Client: An isoleucine on a loop of my target, ferrous iron transport protein A from Clostridia, sits beside the strands my minibinder covers. What do changes to the binder do at this site?

Target sequence: MVTNTVFSKYNDTVYIRAKERTALEHKKSLAFLPVGEKARVLSVENEGNMKRRLQDLGVIRDTEIGCVLDSISGDIKVYMIRGAYIAIRKSDAEQILLK

Starting binder: DKLKELKELATKFLLEYLGMSEEEVEELFRKYENSPAGIIFYIVVLIEYLEKKGKKIPFSDFEFSPLMPDGGVFVINENQEEIIEFIIKYVKEN

A model of the two together, with the target as the first chain:
Amino acid sequence: MVTNTVFSKYNDTVYIRAKERTALEHKKSLAFLPVGEKARVLSVENEGNMKRRLQDLGVIRDTEIGCVLDSISGDIKVYMIRGAYIAIRKSDAEQILLK
Amino acid sequence: DKLKELKELATKFLLEYLGMSEEEVEELFRKYENSPAGIIFYIVVLIEYLEKKGKKIPFSDFEFSPLMPDGGVFVINENQEEIIEFIIKYVKEN
Repeated sequence: MVTNTVFSKYNDTVYIRAKERTALEHKKSLAFLPVGEKARVLSVENEGNMKRRLQDLGVIRDTEIGCVLDSISGDIKVYMIRGAYIAIRKSDAEQILLK
Repeated sequence: DKLKELKELATKFLLEYLGMSEEEVEELFRKYENSPAGIIFYIVVLIEYLEKKGKKIPFSDFEFSPLMPDGGVFVINENQEEIIEFIIKYVKEN
């Protein structure tokens, strides 16, 4: 079923890639948090400097994160975290798991 | 008015480089009209435009590190006015 999704192509990054839809590979990550929704962090699986930077910004277990907007390409996502607007690449947000 | 100029630049790039119709752009902007996220959206549009042109935005001149070339994190609201002015200038010069 594609009717409404076809008409909202910049706002529906969740719908976009059929190959990302395998049920076994679908993880609950920040990258797939819909715009306007909130969730709490389960774990930060990013490594190295990215993990350190995220932790410094307060992205840790139990932190509440709200999804604010998606970029046109879907490659950049903007979140509200601890009162700050933080832009995160989709690939990095995929490594932030949600409860 | 830097905010108006930011919006005009973002509009130009949405129409000319992404091929959006005027209707699509108006609907998109209406979504963010009067939203705290509206200014951030324009900033992100221009960041993506510049990256598409192969331009590396030198965010290292701000307190936060550049995020966009290799998966960094970009904190927007602490230096919003400076970011707006910088992006406008950078887009016009590149």

Consultant: Every structure and outcome here is a computed prediction, with no assay behind it. That isoleucine is the target's Ile72. The binder's helices cover it and the target's Leu69, while a binder strand pairs with the target's Tyr85 and Ala87. Each design is compared with the working design, the best so far.

Client: Take Leu14Gln, Leu18Tyr and Phe41Leu. All the original residues touch target Ile72, and Phe41 also meets Leu69. What happens to engagement?

Consultant: Probably much weaker engagement. Gln14 and Tyr18 still reach target Ile72, but Leu41 keeps only Leu69. A less complete hydrophobic cover may be responsible.

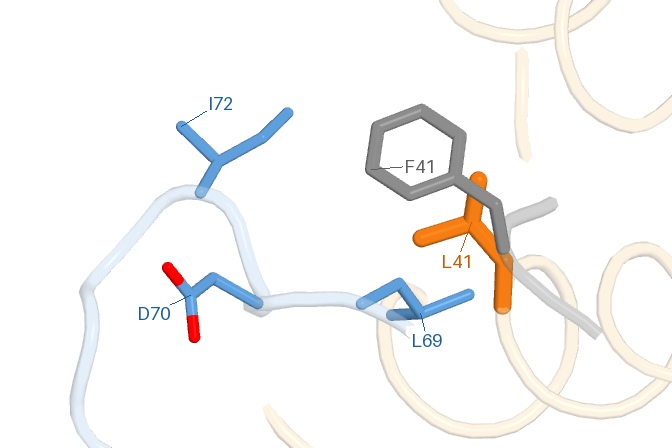
Phe41Leu near target Leu69 and Ile72, with the old side chain gray, the new orange and target residues blue. These views use one predicted model apiece and draw its polar contacts as dashes; a bond that most other predictions lack is treated as absent in the text.

Client: Compare Glu24Asn, Pro36Arg and Glu48Lys with the working design. Glu24 has no lasting contact, Pro36 grazes target Tyr85, and Glu48 hydrogen-bonds to target Ser71 and Ser73. Which binds more tightly?

Consultant: The working design, by a wide predicted margin. The variant has no reliable placement. Lysine cannot accept hydrogen bonds as glutamate does, which may contribute.

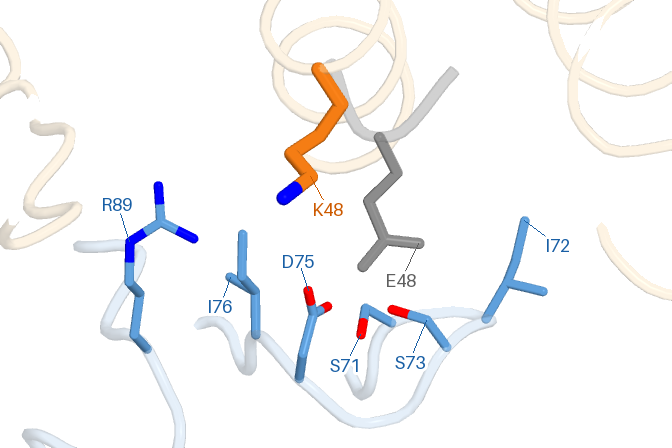
Glu48Lys near target Ser71, Ser73 and Arg89.

Client: Phe74 pairs with target Ala87, and Asn77 hydrogen-bonds to the target backbone at Gly83 and Tyr85. How would Phe74Leu with Asn77Asp change engagement?

Consultant: Predicted engagement is unchanged, so neither is kept. Leu74 preserves the backbone pairing, while Asp77 loses those hydrogen bonds but still touches target Ala84. The pairing may matter more than these side chains.

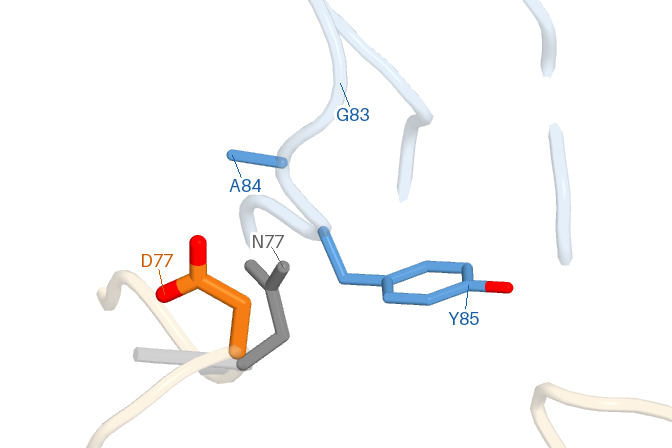
Asn77Asp near target Gly83, Ala84 and Tyr85.

Client: How do Ile40Phe and Gly71Ile affect recognition? Ile40 rests on target Val78 and Tyr85; Gly71 skims target Met50, Arg89 and Asp92.

Consultant: Modelled recognition suffers. Phe40 keeps the same partners and Ile71 reaches target Met50 and Arg53, but binder Asn77 leaves Ala84. The added bulk may disturb the fit.

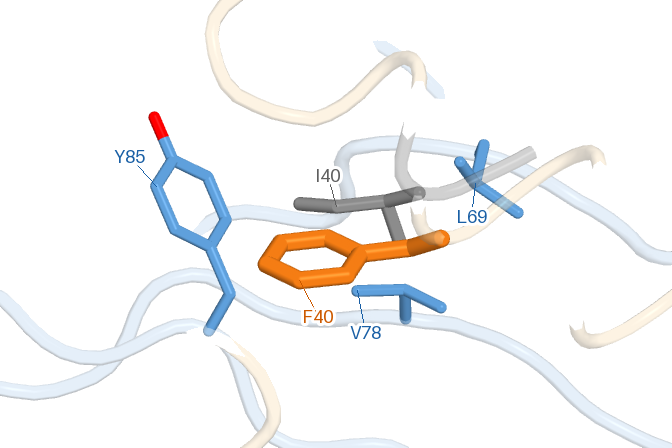
Ile40Phe near target Leu69, Val78 and Tyr85.

Client: Do Glu24His, Leu28Lys and Phe41Trp help or hurt? Glu24 is free, Leu28 brushes target Ile72, and Phe41 bridges Leu69 and Ile72.

Consultant: They hurt predicted binding. His24 and Lys28 make no lasting contact. Trp41 keeps its partners, but binder Val44 loses target Ile76, perhaps displaced by the larger ring.

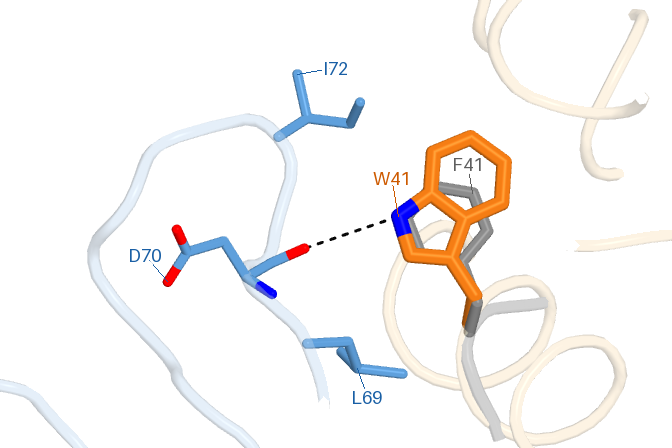
Phe41Trp near target Leu69 and Ile72.

Client: What do you expect from Pro36Val, Phe41Met and Val44Ala? The originals lie, respectively, by target Tyr85, on Leu69 and Ile72, and on Ser71 and Ile76.

Consultant: Probably far weaker engagement, with no dependable binding arrangement. Losing a ring and shrinking a valine together plausibly hollows out the hydrophobic contact.

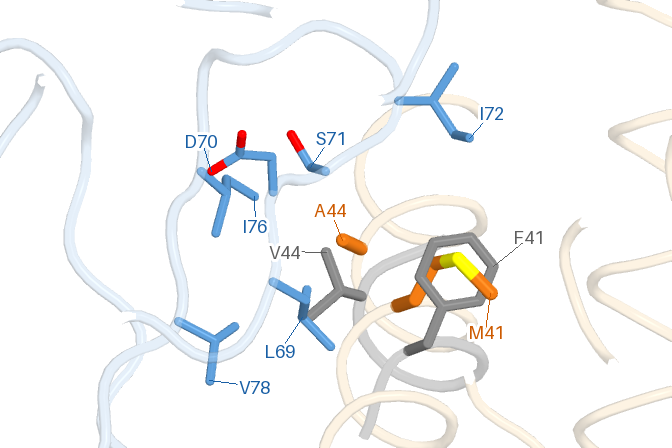
Val44Ala and Phe41Met laid onto the earlier pose, near target Leu69, Ile72 and Ile76.

Client: Met20 is off the interface, Leu28 grazes target Ile72, and Glu48 holds target Ser71 and Ser73. Does Met20Phe, Leu28Phe and Glu48Ser beat the working design?

Consultant: The working design is predicted to bind more tightly. The variant shifts, bringing both new rings against target Val6, while Ser48 hydrogen-bonds to target Tyr10 and the Ile72 backbone. These contacts apparently cannot replace the original grip.

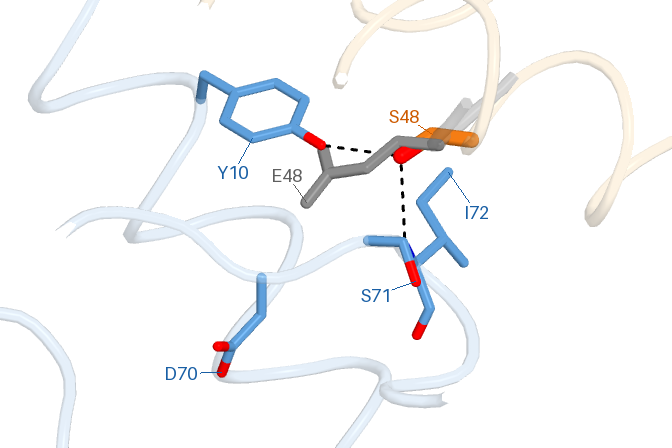
Glu48Ser near target Tyr10 and Ile72, with the old binder laid onto the new pose.

Client: What about Phe64Asn with Val73Ile? Phe64 makes no lasting contact; Val73 nestles against target Met50, Leu54, Leu57 and Ile86.

Consultant: Computed engagement is about the same, and neither is retained. Asn64 stays clear, and Ile73 keeps target Met50 and Leu54. That patch seems to accept either branched hydrophobic residue.

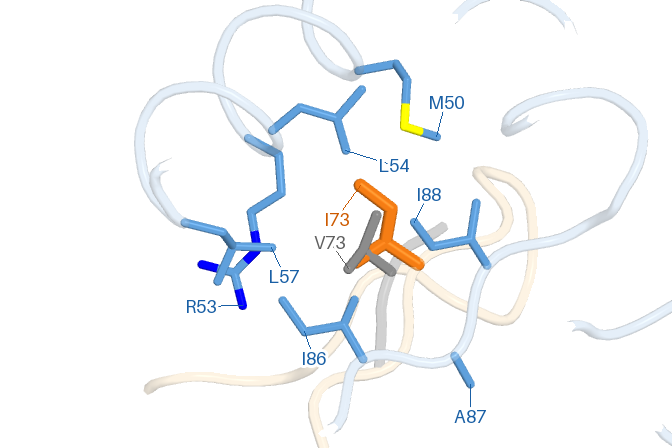
Val73Ile near target Met50, Leu54, Leu57 and Ile86.

Client: Consider recognition with Tyr32Val, Gly72Asp and Phe74Tyr. Tyr32 leans on target Leu69, Gly72 lies lightly by target Arg89 and Asp92, and Phe74 pairs with Ala87.

Consultant: Predicted recognition suffers. Tyr74 keeps the pairing, but Val32 loses target Leu69. Asp72 brings negative charge near target Asp92, another possible cost.

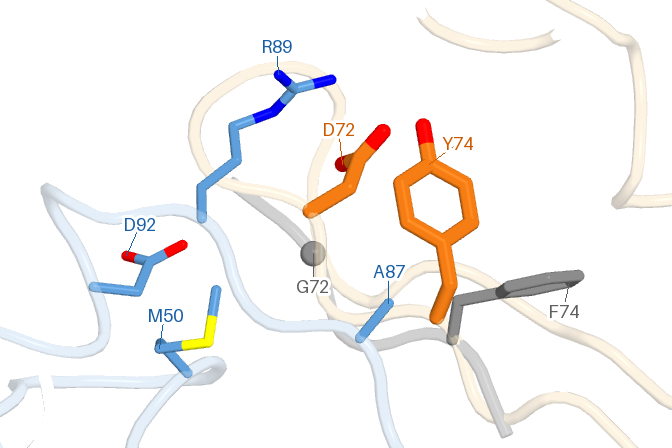
Gly72Asp and Phe74Tyr near target Ala87, Arg89 and Asp92.

Client: Leu28Ala and Tyr32Leu replace residues beside target Ile72 and on Leu69, respectively. Help or harm?

Consultant: Harm, in the prediction. Neither new residue holds a contact, so this helix probably needs more reach.

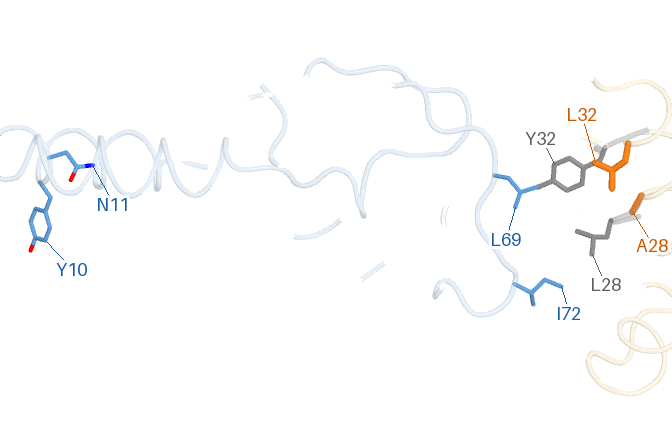
Tyr32Leu and Leu28Ala near target Leu69 and Ile72.

Client: And Met20Trp, Tyr32Ile and Val45Ser? Met20 is free, Tyr32 meets target Leu69, and Val45 just reaches Ile72.

Consultant: Probably much weaker engagement, and the binder finds no trustworthy position. Shortening Tyr32 and making position 45 polar could both erode the hydrophobic cover.

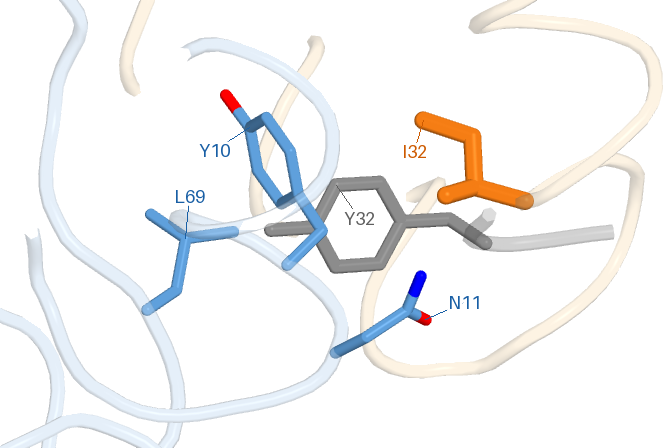
Tyr32Ile near target Tyr10, Asn11 and Leu69.

Client: Compare Leu28Tyr plus Glu51Ser with the working design. Leu28 brushes target Ile72; Glu51 forms a salt bridge with target Arg89.

Consultant: The working design has far tighter predicted binding. Tyr28 hydrogen-bonds to the target backbone from Asp70 to Ile72, but the salt bridge disappears and binder Phe41 leaves Ile72. Those losses presumably outweigh the new bonds.

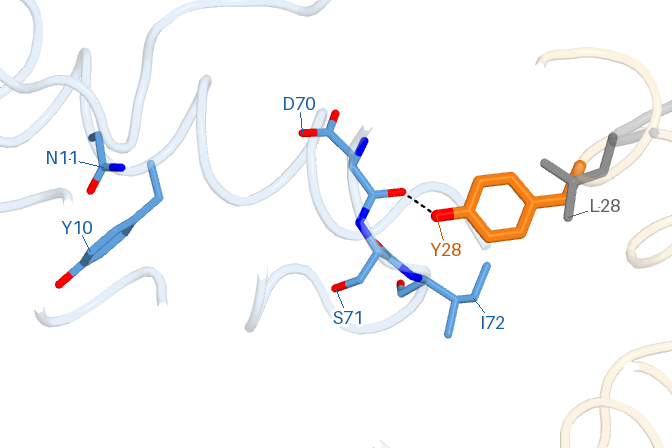
Leu28Tyr near target Asp70, Ser71 and Ile72.

Client: How would Pro36Glu, Phe74Leu and Asn77Ser change engagement? Pro36 grazes target Tyr85, Phe74 pairs with Ala87, and Asn77 contacts Gly83 through Tyr85.

Consultant: They strengthen predicted engagement, and this becomes the working design. Glu36 settles against target Tyr85, Leu74 keeps the pairing, and Ser77 hydrogen-bonds to the Tyr85 backbone. Binder Ile76 also meets that ring, so better enclosure may explain the gain, though no single replacement can be credited.

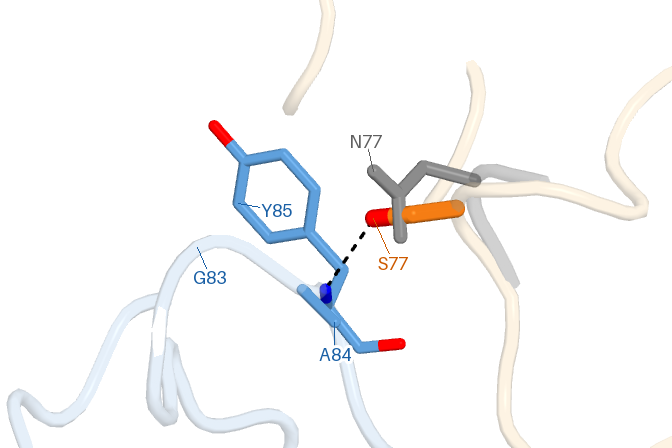
Asn77Ser near target Gly83, Ala84 and Tyr85.

Client: What do Lys56His and Ser77Thr do for recognition? Lys56 sits near the like-charged target Arg89, and Ser77 contacts target Ala84 and Tyr85.

Consultant: Modelled recognition is essentially the same, so both are dropped. His56 removes the charge proximity, and Thr77 keeps serine's contacts while adding backbone pairing with target Tyr85. Either small hydroxyl residue seems suitable.

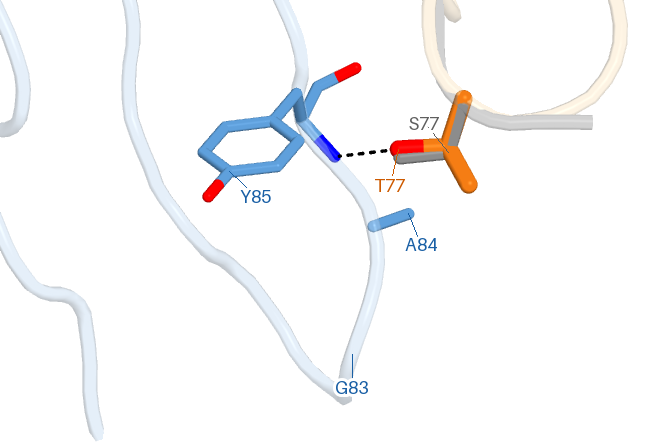
Ser77Thr near target Gly83, Ala84 and Tyr85.

Client: Do Gly38Leu and Gly71Val help or hurt? Gly38 has no target partner, and Gly71 skims target Met50 and Asp92.

Consultant: They help predicted binding, and both join the working design. Neither holds a target contact, although binder Ser77 gains backbone pairing with target Tyr85. Contacts explain little here; leucine may stabilize the helix better than glycine.

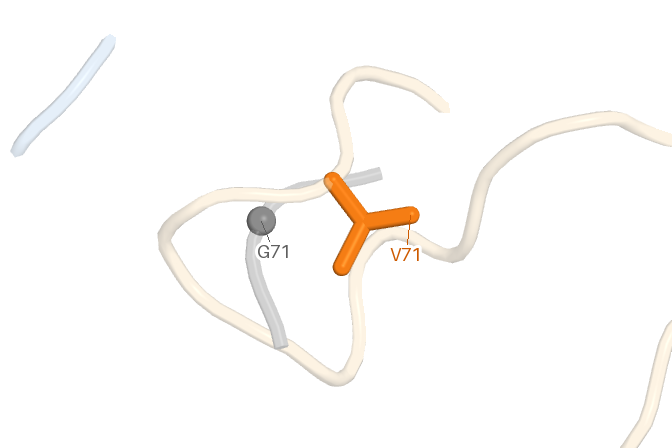
Gly71Val with the old binder laid onto the new pose and no target residue close enough to draw.

Client: What follows from Leu18Arg, Ala37Leu and Leu67Gln? Leu18 touches target Ile72, Ala37 hardly reaches target Val68 and Leu69, and Leu67 is free.

Consultant: Probably stronger engagement, and all carry forward. Arg18 still lies against target Ile72, Gln67 stays clear, and Leu37 reaches target Val68 and Tyr85. Binder Leu28 also closes on Ile72. Fuller hydrophobic packing is a plausible reason.

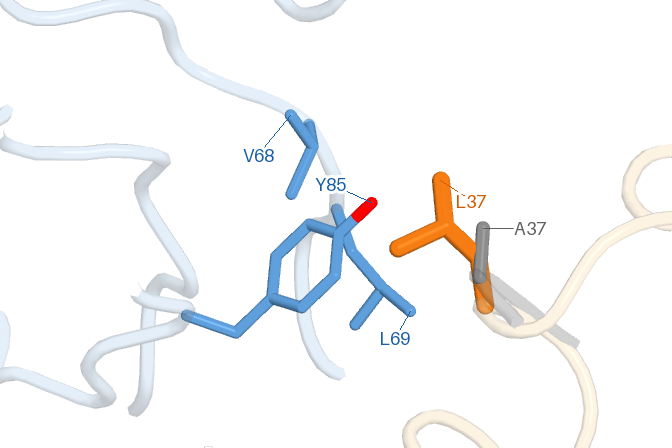
Ala37Leu near target Val68, Leu69 and Tyr85.

Client: Compare Phe41His plus Val71Lys with that design. Phe41 spans target Leu69 and Ile72; Val71 now rests on target Asn49, Met50 and Arg53.

Consultant: The working design is expected to bind more tightly. His41 loses target Ile72, and Lys71 leaves valine's patch, merely grazing the positive target Arg89. Polar residues probably suit these spots poorly.

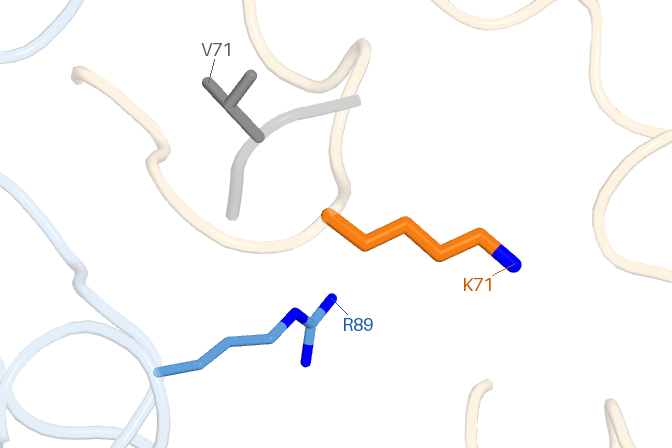
Val71Lys near target Arg89, with the old binder laid onto the new pose.

Client: How would Lys4Glu, Leu14Ile and Gly72Asp change engagement? Lys4 is free, Leu14 touches target Ile72, and Gly72 pairs with the target's Arg89 backbone.

Consultant: They weaken predicted engagement. Glu4 stays clear and Ile14 keeps its contact, but binder Leu28 leaves target Ile72. Asp72 trades backbone pairing for a salt bridge with target Arg89, possibly a poor exchange.

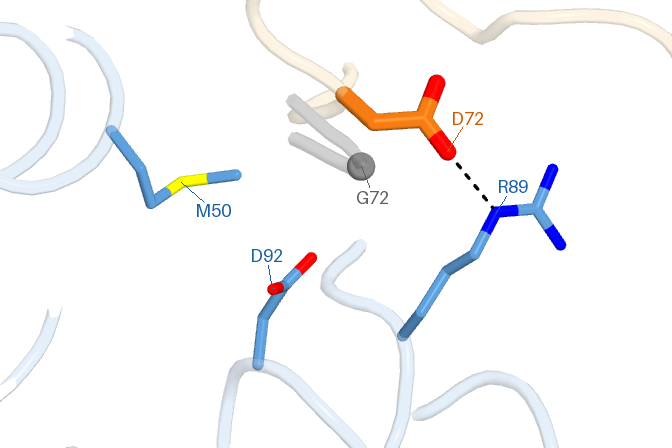
Gly72Asp near target Met50, Arg89 and Asp92.

Client: Which design is best overall?

Consultant: The one carrying Leu18Arg, Pro36Glu, Ala37Leu, Gly38Leu, Leu67Gln, Gly71Val, Phe74Leu and Asn77Ser. Its predicted binding far exceeds the starting binder's, with a confidently modelled interface.

Final binder: DKLKELKELATKFLLEYRGMSEEEVEELFRKYENSELLIIFYIVVLIEYLEKKGKKIPFSDFEFSPQMPDVGVLVISENQEEIIEFIIKYVKEN

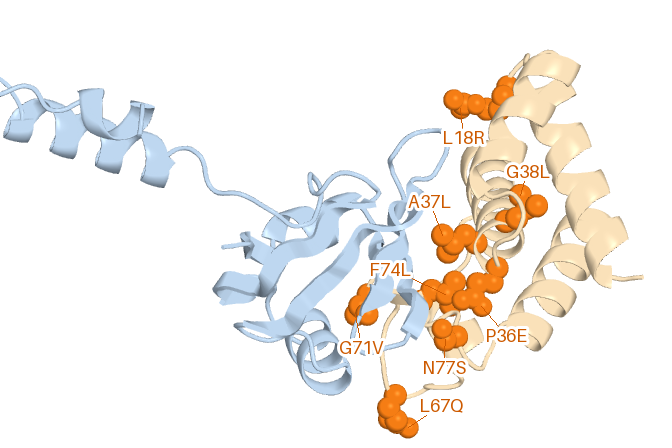
The final complex, with the target pale blue, the binder pale orange and changed side chains as orange spheres.

Client: So what does this target want?

Consultant: The predictions favor hydrophobic cover over target Leu69 and Ile72 from binder Leu14, Leu28, Tyr32 and Phe41, extended across the neighboring strands by Leu37, Ile40 and Val44. They favor acidic Glu48 at the target's Ser71 and Ser73, and Glu51 opposite Arg89, with Glu36 beside Tyr85.

Along the binder's strand, they favor backbone pairing with target Tyr85, Ala87 and Arg89, glycine at 72 and a small hydroxyl residue at 77. Branched hydrophobic residues at 71, 73 and 75 suit the patch around target Met50 and Leu57.

They disfavor designs that replace Phe41, shorten Tyr32, remove Glu48 or Glu51, or put aspartate at 72, even when new polar bonds appear. Because replacements always come in groups, each preference remains an inference.